# Refining a nanobody against gas vesicle protein GvpG

The target was gas vesicle protein GvpG from Brockia lithotrophica: MDAGTSDSIFYVRELLARFGARIYLGKRQWELEWMEEELDELFESGLILREEYLKAKRILSRELRELAHTSDVSESPAEGE

The starting nanobody, numbered sequentially along its chain, was: EVQLVESGGGLVQTGGSLRLSCTASGSILSFLLMGWYRQVPGTQYELVAGIYRSGRIFYEDSVKGRFTISRDNAKNTLYLQMNSLKPEDTGMYYCAGFYAFSPLSSWGQGTQVTVSS

Backbone model:
Amino acid sequence: MDAGTSDSIFYVRELLARFGARIYLGKRQWELEWMEEELDELFESGLILREEYLKAKRILSRELRELAHTSDVSESPAEGE
Amino acid sequence: EVQLVESGGGLVQTGGSLRLSCTASGSILSFLLMGWYRQVPGTQYELVAGIYRSGRIFYEDSVKGRFTISRDNAKNTLYLQMNSLKPEDTGMYYCAGFYAFSPLSSWGQGTQVTVSS
């Protein structure tokens, strides 16, 4: 079920774009959280398939987890690591 | 279209507190996200706190621990409790609401907060 190109944030953006405009919130974490809230609304409304929902949710969770890890190490001069 | 009106701004000394209110003309649960923006004249709008319909809350880092967003769904009112105010918190504060799957948003006219040193 997991495919390389289908594992990108682009998949989620394309899925959500079918249903409405994206807003700018000024911080990537907040935009990812907004996308999660939109995704939940689509699924609760029966507008996307369970498989689409689960895939998009997995991608968003990974992106948020990676962002939190990057933020935790952003103070360090981590050149060459 | 839900209309928003802010109140509660004013002049306060450093270390003081203010509570902003944002009253809506209809259900605040019509919005997927409601939030407070602020603007110092000549700068861009800064989102400082938000609350989703689901109840998920977030804050801009510089206000964490000092500001608290909340809502009263029965009164269609959003609040921002601002404690430990600093001069850099001075600005015009706007309540905004954003709909799911729509470019439409609702904004109030703003309420001025001035924090004297």

All structures and binding outcomes here were predicted by computation, and none were measured.

## Step 1: F58V

The nanobody's CDR2 residue Phe58 rested against target Trp30. When F58V was modeled, the complex was destabilized. Valine still reached Trp30, but nanobody Leu33 and Leu47 lost touch with target Leu25. The phenyl ring probably helped hold this hydrophobic cluster together.

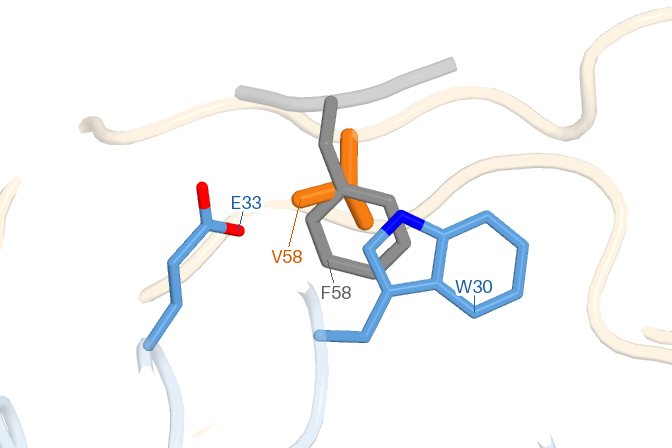
F58V near target Trp30 and Glu33, with the old side chain gray, the new one orange and target residues blue. The close-ups each come from a single predicted structure, whose polar contacts are dashed; the description keeps to bonds found in a majority of the models.

## Step 2: P103S

Pro103, in the nanobody's CDR3, lay against Ala21 in a target loop. There was reason to expect that P103S left binding about as strong as before, and the current lead stayed. Serine only grazed Ala21, suggesting that proline's contact contributed little.

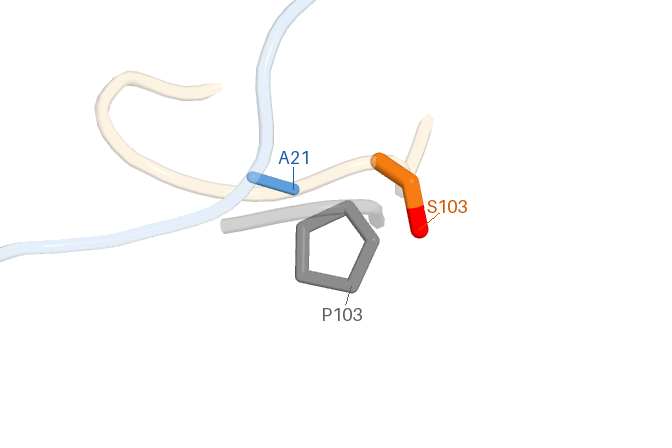
P103S beside target Ala21.

## Step 3: R53Y

The nanobody's Arg53, in CDR2, formed a salt bridge with target Glu41. A quick pass on R53Y predicted much weaker binding. Tyrosine found no stable partner, although nanobody Tyr52 gained contacts with target Trp30 and Glu33. Losing a positive charge against this acidic helix was the likely cost.

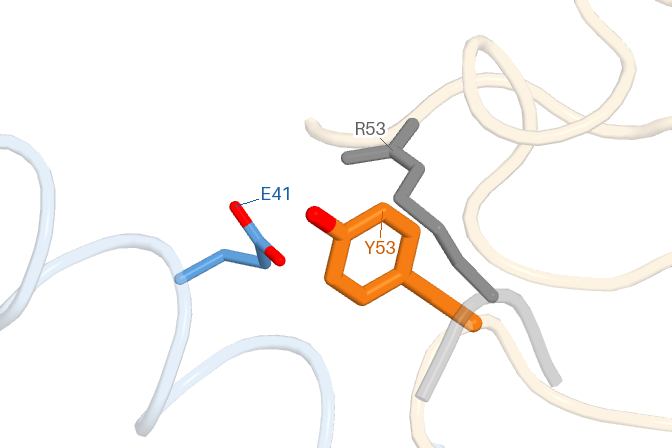
R53Y beside target Glu41.

## Step 4: Y52N

In the nanobody's CDR2, Tyr52 leaned on target Trp34 and Glu37 and hydrogen-bonded to the Trp34 backbone. The call for Y52N was that predicted binding fell sharply. The nanobody could no longer be placed reliably on the target. Asparagine can form hydrogen bonds, but presumably lacked tyrosine's reach and broad ring.

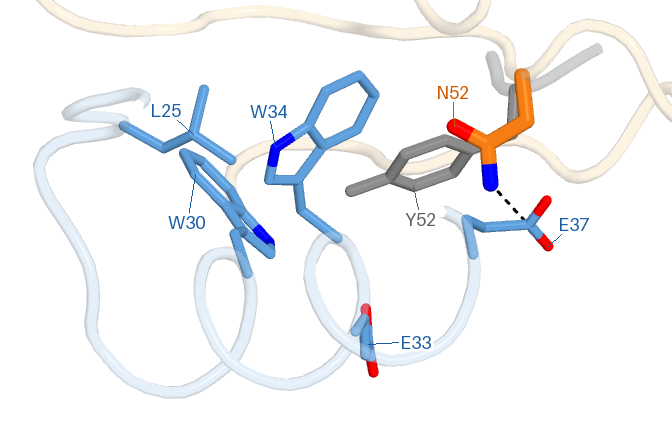
Y52N amid target Leu25, Trp30, Glu33, Trp34 and Glu37.

## Step 5: L33W

The nanobody's CDR1 residue Leu33 nestled against target Leu25 and Trp34. Set against L33W, the current lead was predicted to be by far the better binder. No dependable binding arrangement emerged. Tryptophan is also hydrophobic, but may have been too large for the space.

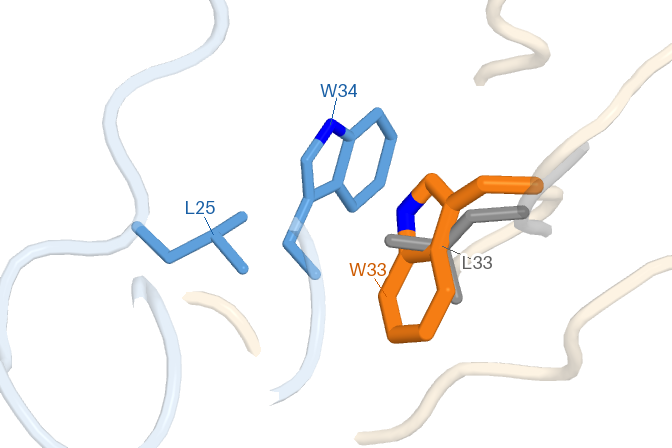
L33W near target Leu25 and Trp34.

## Step 6: F101W

Phe101, in the nanobody's CDR3, touched target Phe19, Glu38, Glu41 and Leu42. When F101W was modeled, the complex became less stable. Tryptophan kept the other contacts but lost Glu41, so the larger ring probably fitted less well.

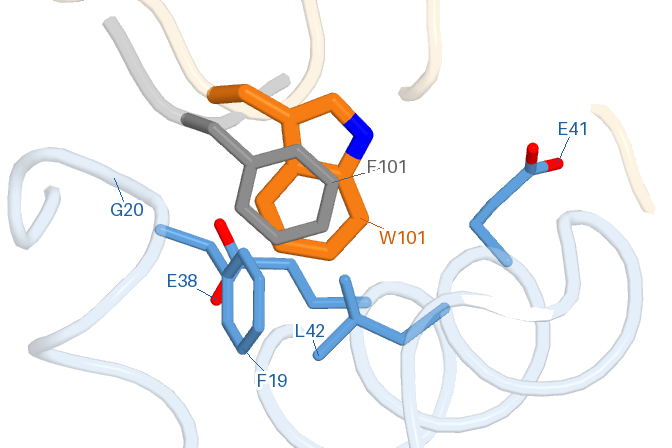
F101W amid target Phe19, Gly20, Glu38, Glu41 and Leu42.

## Step 7: F58Y

The nanobody still had Phe58 against target Trp30. There was reason to expect that F58Y made binding far weaker. The model gave no trustworthy complex, leaving no contacts to explain why. The added hydroxyl may have been hard to accommodate in a hydrophobic cluster.

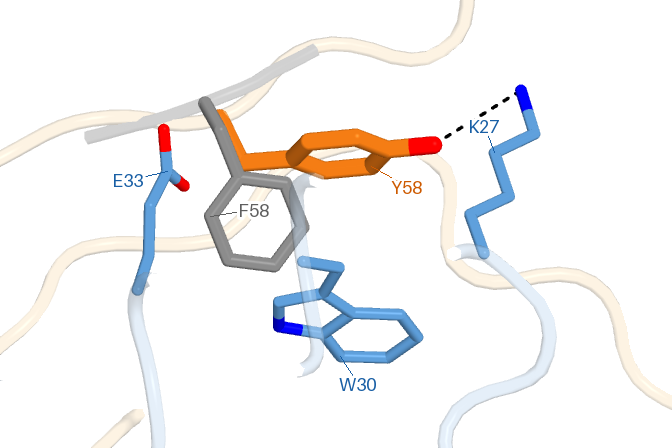
F58Y near target Lys27, Trp30 and Glu33.

## Step 8: R56K

The nanobody's CDR2 residue Arg56 lay along target Glu33 and formed salt bridges with Glu36 and Glu37. On a quick pass, R56K seemed to hurt predicted binding. Lysine kept both bridges but lost Glu33, suggesting that arginine's broad, flat tip mattered as well as its charge.

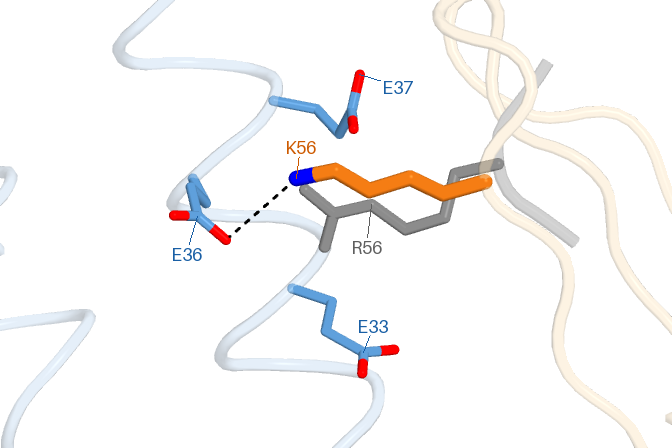
R56K near target Glu33, Glu36 and Glu37.

## Step 9: S54D

Ser54, in the nanobody's CDR2, hydrogen-bonded to target Glu37. The call for S54D was that computed binding went down. Aspartate put a negative charge close to Glu37, and nanobody Arg56 lost its bridge to target Glu36. Repulsion between like charges was the probable cause.

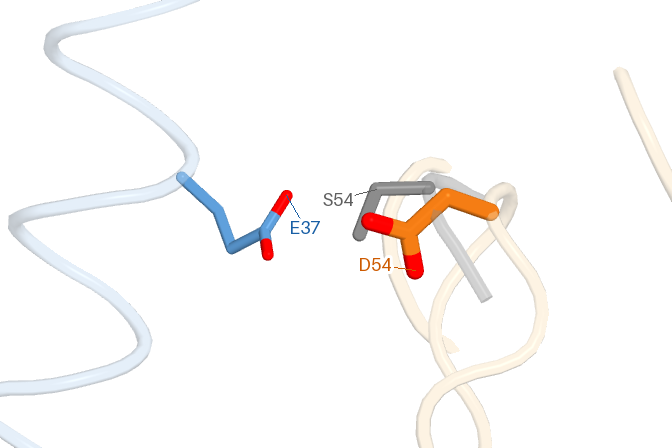
S54D beside target Glu37.

## Step 10: R56L

The nanobody's Arg56 still engaged target Glu33, Glu36 and Glu37. The current lead was expected to bind better than a version carrying R56L. Leucine kept the Glu33 contact but could form neither salt bridge. Together with R56K, this suggested that the position needed both charge and packing.

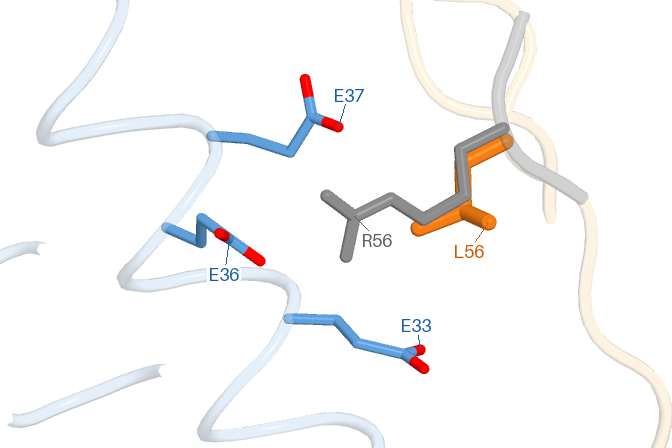
R56L near target Glu33, Glu36 and Glu37.

## Step 11: Y52R

The nanobody's Tyr52 sat against target Trp34 and Glu37, with a hydrogen bond to the Trp34 backbone. When Y52R was modeled, the complex was severely destabilized. No reliable placement was found. Despite the nearby acidic residues, a flexible positive side chain apparently could not substitute for tyrosine.

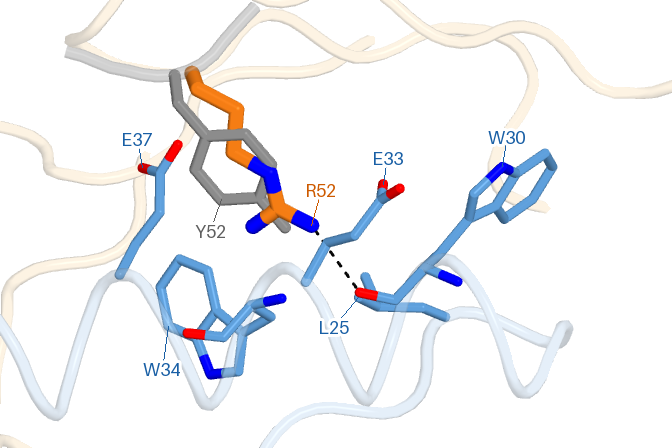
Y52R amid target Leu25, Trp30, Glu33, Trp34 and Glu37.

## Step 12: L32N

Leu32, in the nanobody's CDR1, contacted target Trp34, Glu37 and Glu38. There was reason to expect that L32N weakened binding. Asparagine retained only Trp34, while nanobody Tyr52 picked up contacts with target Trp30 and Glu33. Leucine probably fitted better against the nonpolar stems of the glutamates.

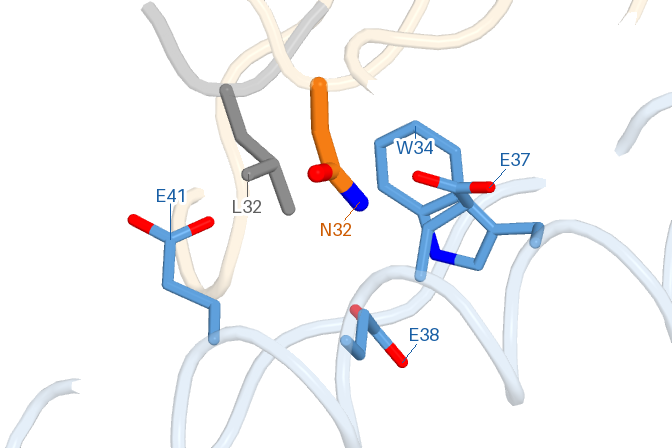
L32N near target Trp34, Glu37, Glu38 and Glu41.

## Step 13: P103F

The nanobody's Pro103 still rested on target Ala21. A quick pass on P103F predicted poorer binding. Phenylalanine touched Ala21 too, so the contacts did not explain the drop. A bulky ring may simply have been awkward beside this loop.

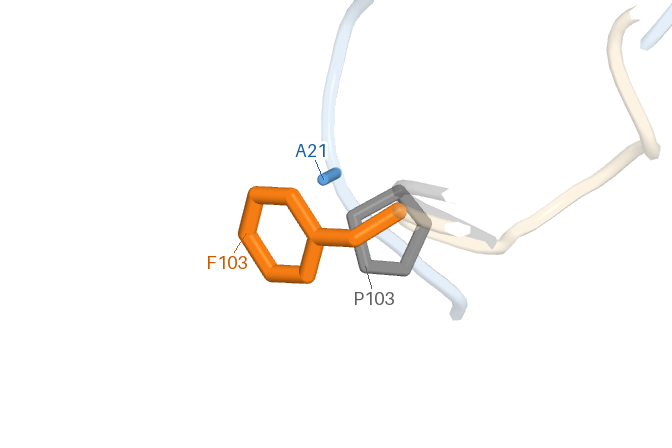
P103F beside target Ala21.

## Step 14: S54K

The nanobody's Ser54 offered its hydrogen bond to target Glu37. The call for S54K was that predicted binding went up, and this design became the current lead. Lysine traded that bond for salt bridges with target Asp40 and Glu44, farther along the helix. Its length and positive charge likely suited the acidic surface that had disfavored aspartate.

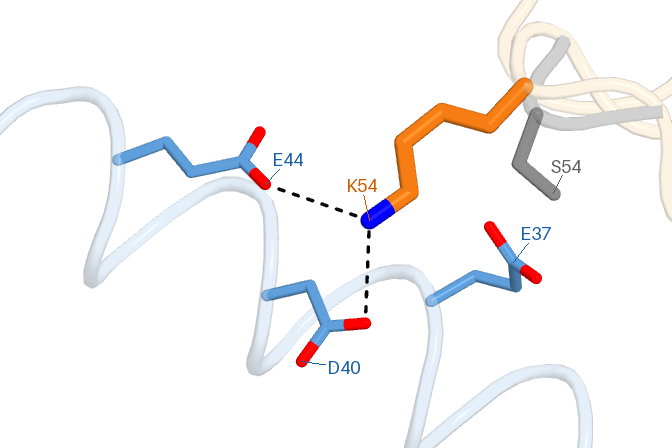
S54K near target Glu37, Asp40 and Glu44.

## Step 15: P103S

With Lys54 in place, nanobody Pro103 still lay against target Ala21. With P103S added, the design was predicted to outperform the current lead, and it took over.

The backbone of Ser103 hydrogen-bonded to the backbone of target Gly20. Nanobody Phe101 gained contact with target Leu47, while nanobody Phe98 lost target Trp34. Unlike proline, serine has a backbone NH and more flexibility, which may have helped CDR3 settle. The same replacement had been neutral in step 2, so its benefit appeared to depend on the surrounding sequence, though the contacts did not show how.

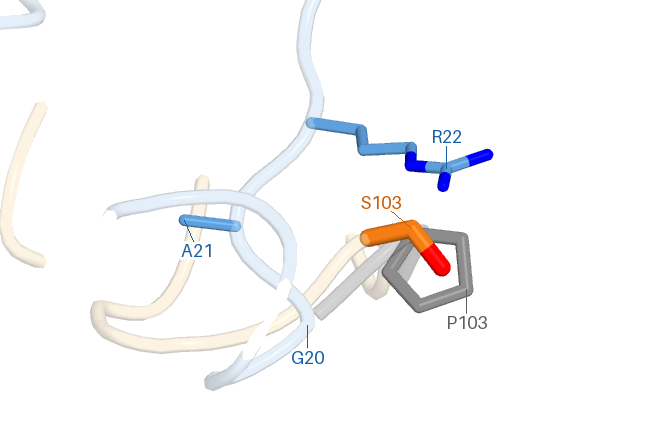
P103S near target Gly20, Ala21 and Arg22.

## Step 16: A100R

Ala100, in the nanobody's CDR3, only brushed target Glu38. When A100R was modeled, the complex was stabilized, and the replacement joined S54K and P103S in the current lead. Arginine lay along target Glu41 and formed a salt bridge with it. A little-used position had probably gained from both packing and charge attraction.

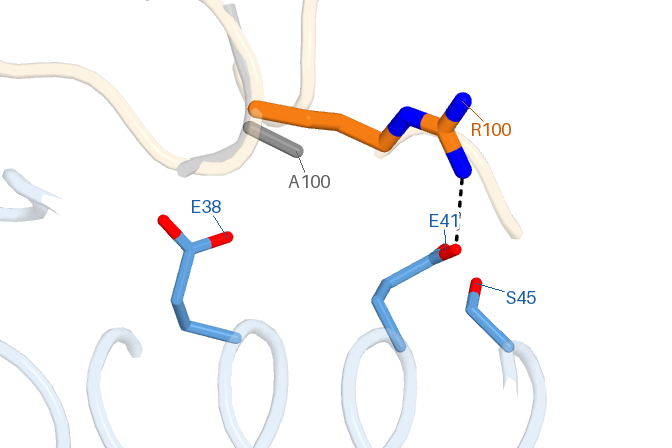
A100R near target Glu38, Glu41 and Ser45.

## Step 17: L32F

In the current lead, nanobody Leu32 touched target Trp34, Glu37, Glu38 and Glu41. There was reason to expect that L32F made binding much weaker.

Phenylalanine kept those partners, but its neighbors shifted. Nanobody Leu33 lost target Leu25, and the backbone of nanobody Phe101 lost a hydrogen bond to target Glu38. Nanobody Arg100 stopped lying along target Glu41, though it gained a hydrogen bond to Ser45. The larger ring probably crowded the interface.

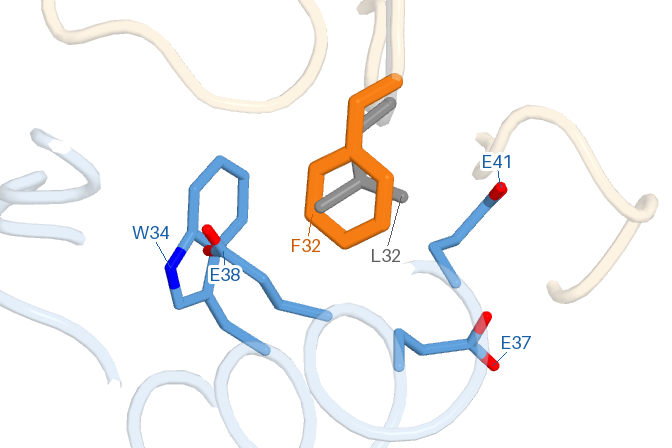
L32F near target Trp34, Glu37, Glu38 and Glu41.

## Step 18: Y52L

The nanobody's Tyr52 still met target Trp34 and Glu37 and bonded to the Trp34 backbone. A quick pass on Y52L predicted a large loss of binding.

Leucine touched both residues but could not make the hydrogen bond. Nanobody Arg53 and Lys54 gained contacts with target Glu37, but nanobody Arg56 lost Glu33 and Glu36, and nanobody Leu47 lost target Leu25. With asparagine and arginine also faring poorly, tyrosine's combination of ring and hydroxyl seemed to be what mattered.

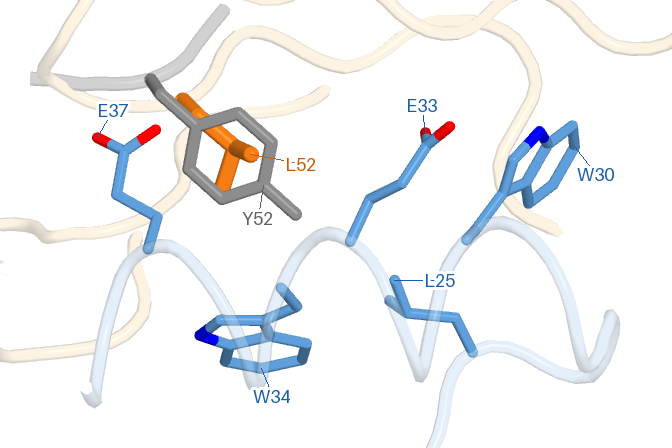
Y52L amid target Leu25, Trp30, Glu33, Trp34 and Glu37.

## The final design

The best design carried S54K, A100R and P103S. Its interface was modeled with confidence, and it was predicted to bind far better than the starting nanobody.

Its sequence was: EVQLVESGGGLVQTGGSLRLSCTASGSILSFLLMGWYRQVPGTQYELVAGIYRKGRIFYEDSVKGRFTISRDNAKNTLYLQMNSLKPEDTGMYYCAGFYRFSSLSSWGQGTQVTVSS

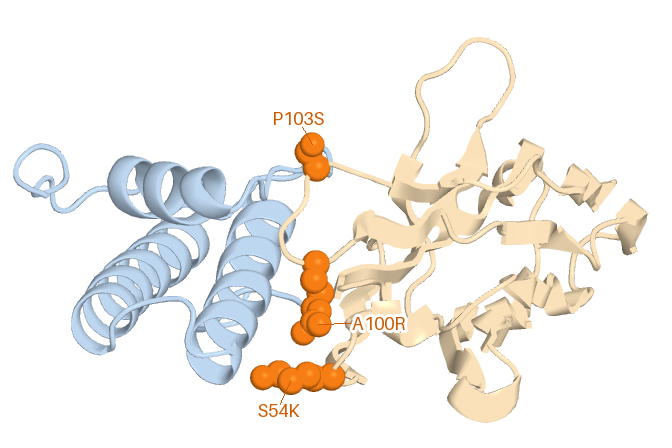
The whole final complex, with the target pale blue, the nanobody pale orange and the side chains that differ from the start as orange spheres.

## What GvpG wants from a binder

The predictions favored a closely fitted hydrophobic core. Nanobody Tyr52 and Leu32 covered target Trp34, while nanobody Leu33, Leu47 and Phe58 met the patch formed by target Leu25 and Trp30. Nanobody Phe101 lay against target Glu41, Leu42 and Leu47.

Along the acidic helix, they favored long, positive side chains: nanobody Arg56 for target Glu36 and Glu37, Arg53 and Arg100 for Glu41, and Lys54 for Glu44. At nanobody position 103, a small serine allowed backbone pairing with target Gly20, with a benefit seen only once Lys54 was present.

They disfavored extra bulk at nanobody positions 32, 33, 101 and 103, a polar residue at 32, negative charge at 54, and loss of arginine at 53 or 56. Every replacement tried for nanobody Tyr52 or Phe58 also lowered predicted binding.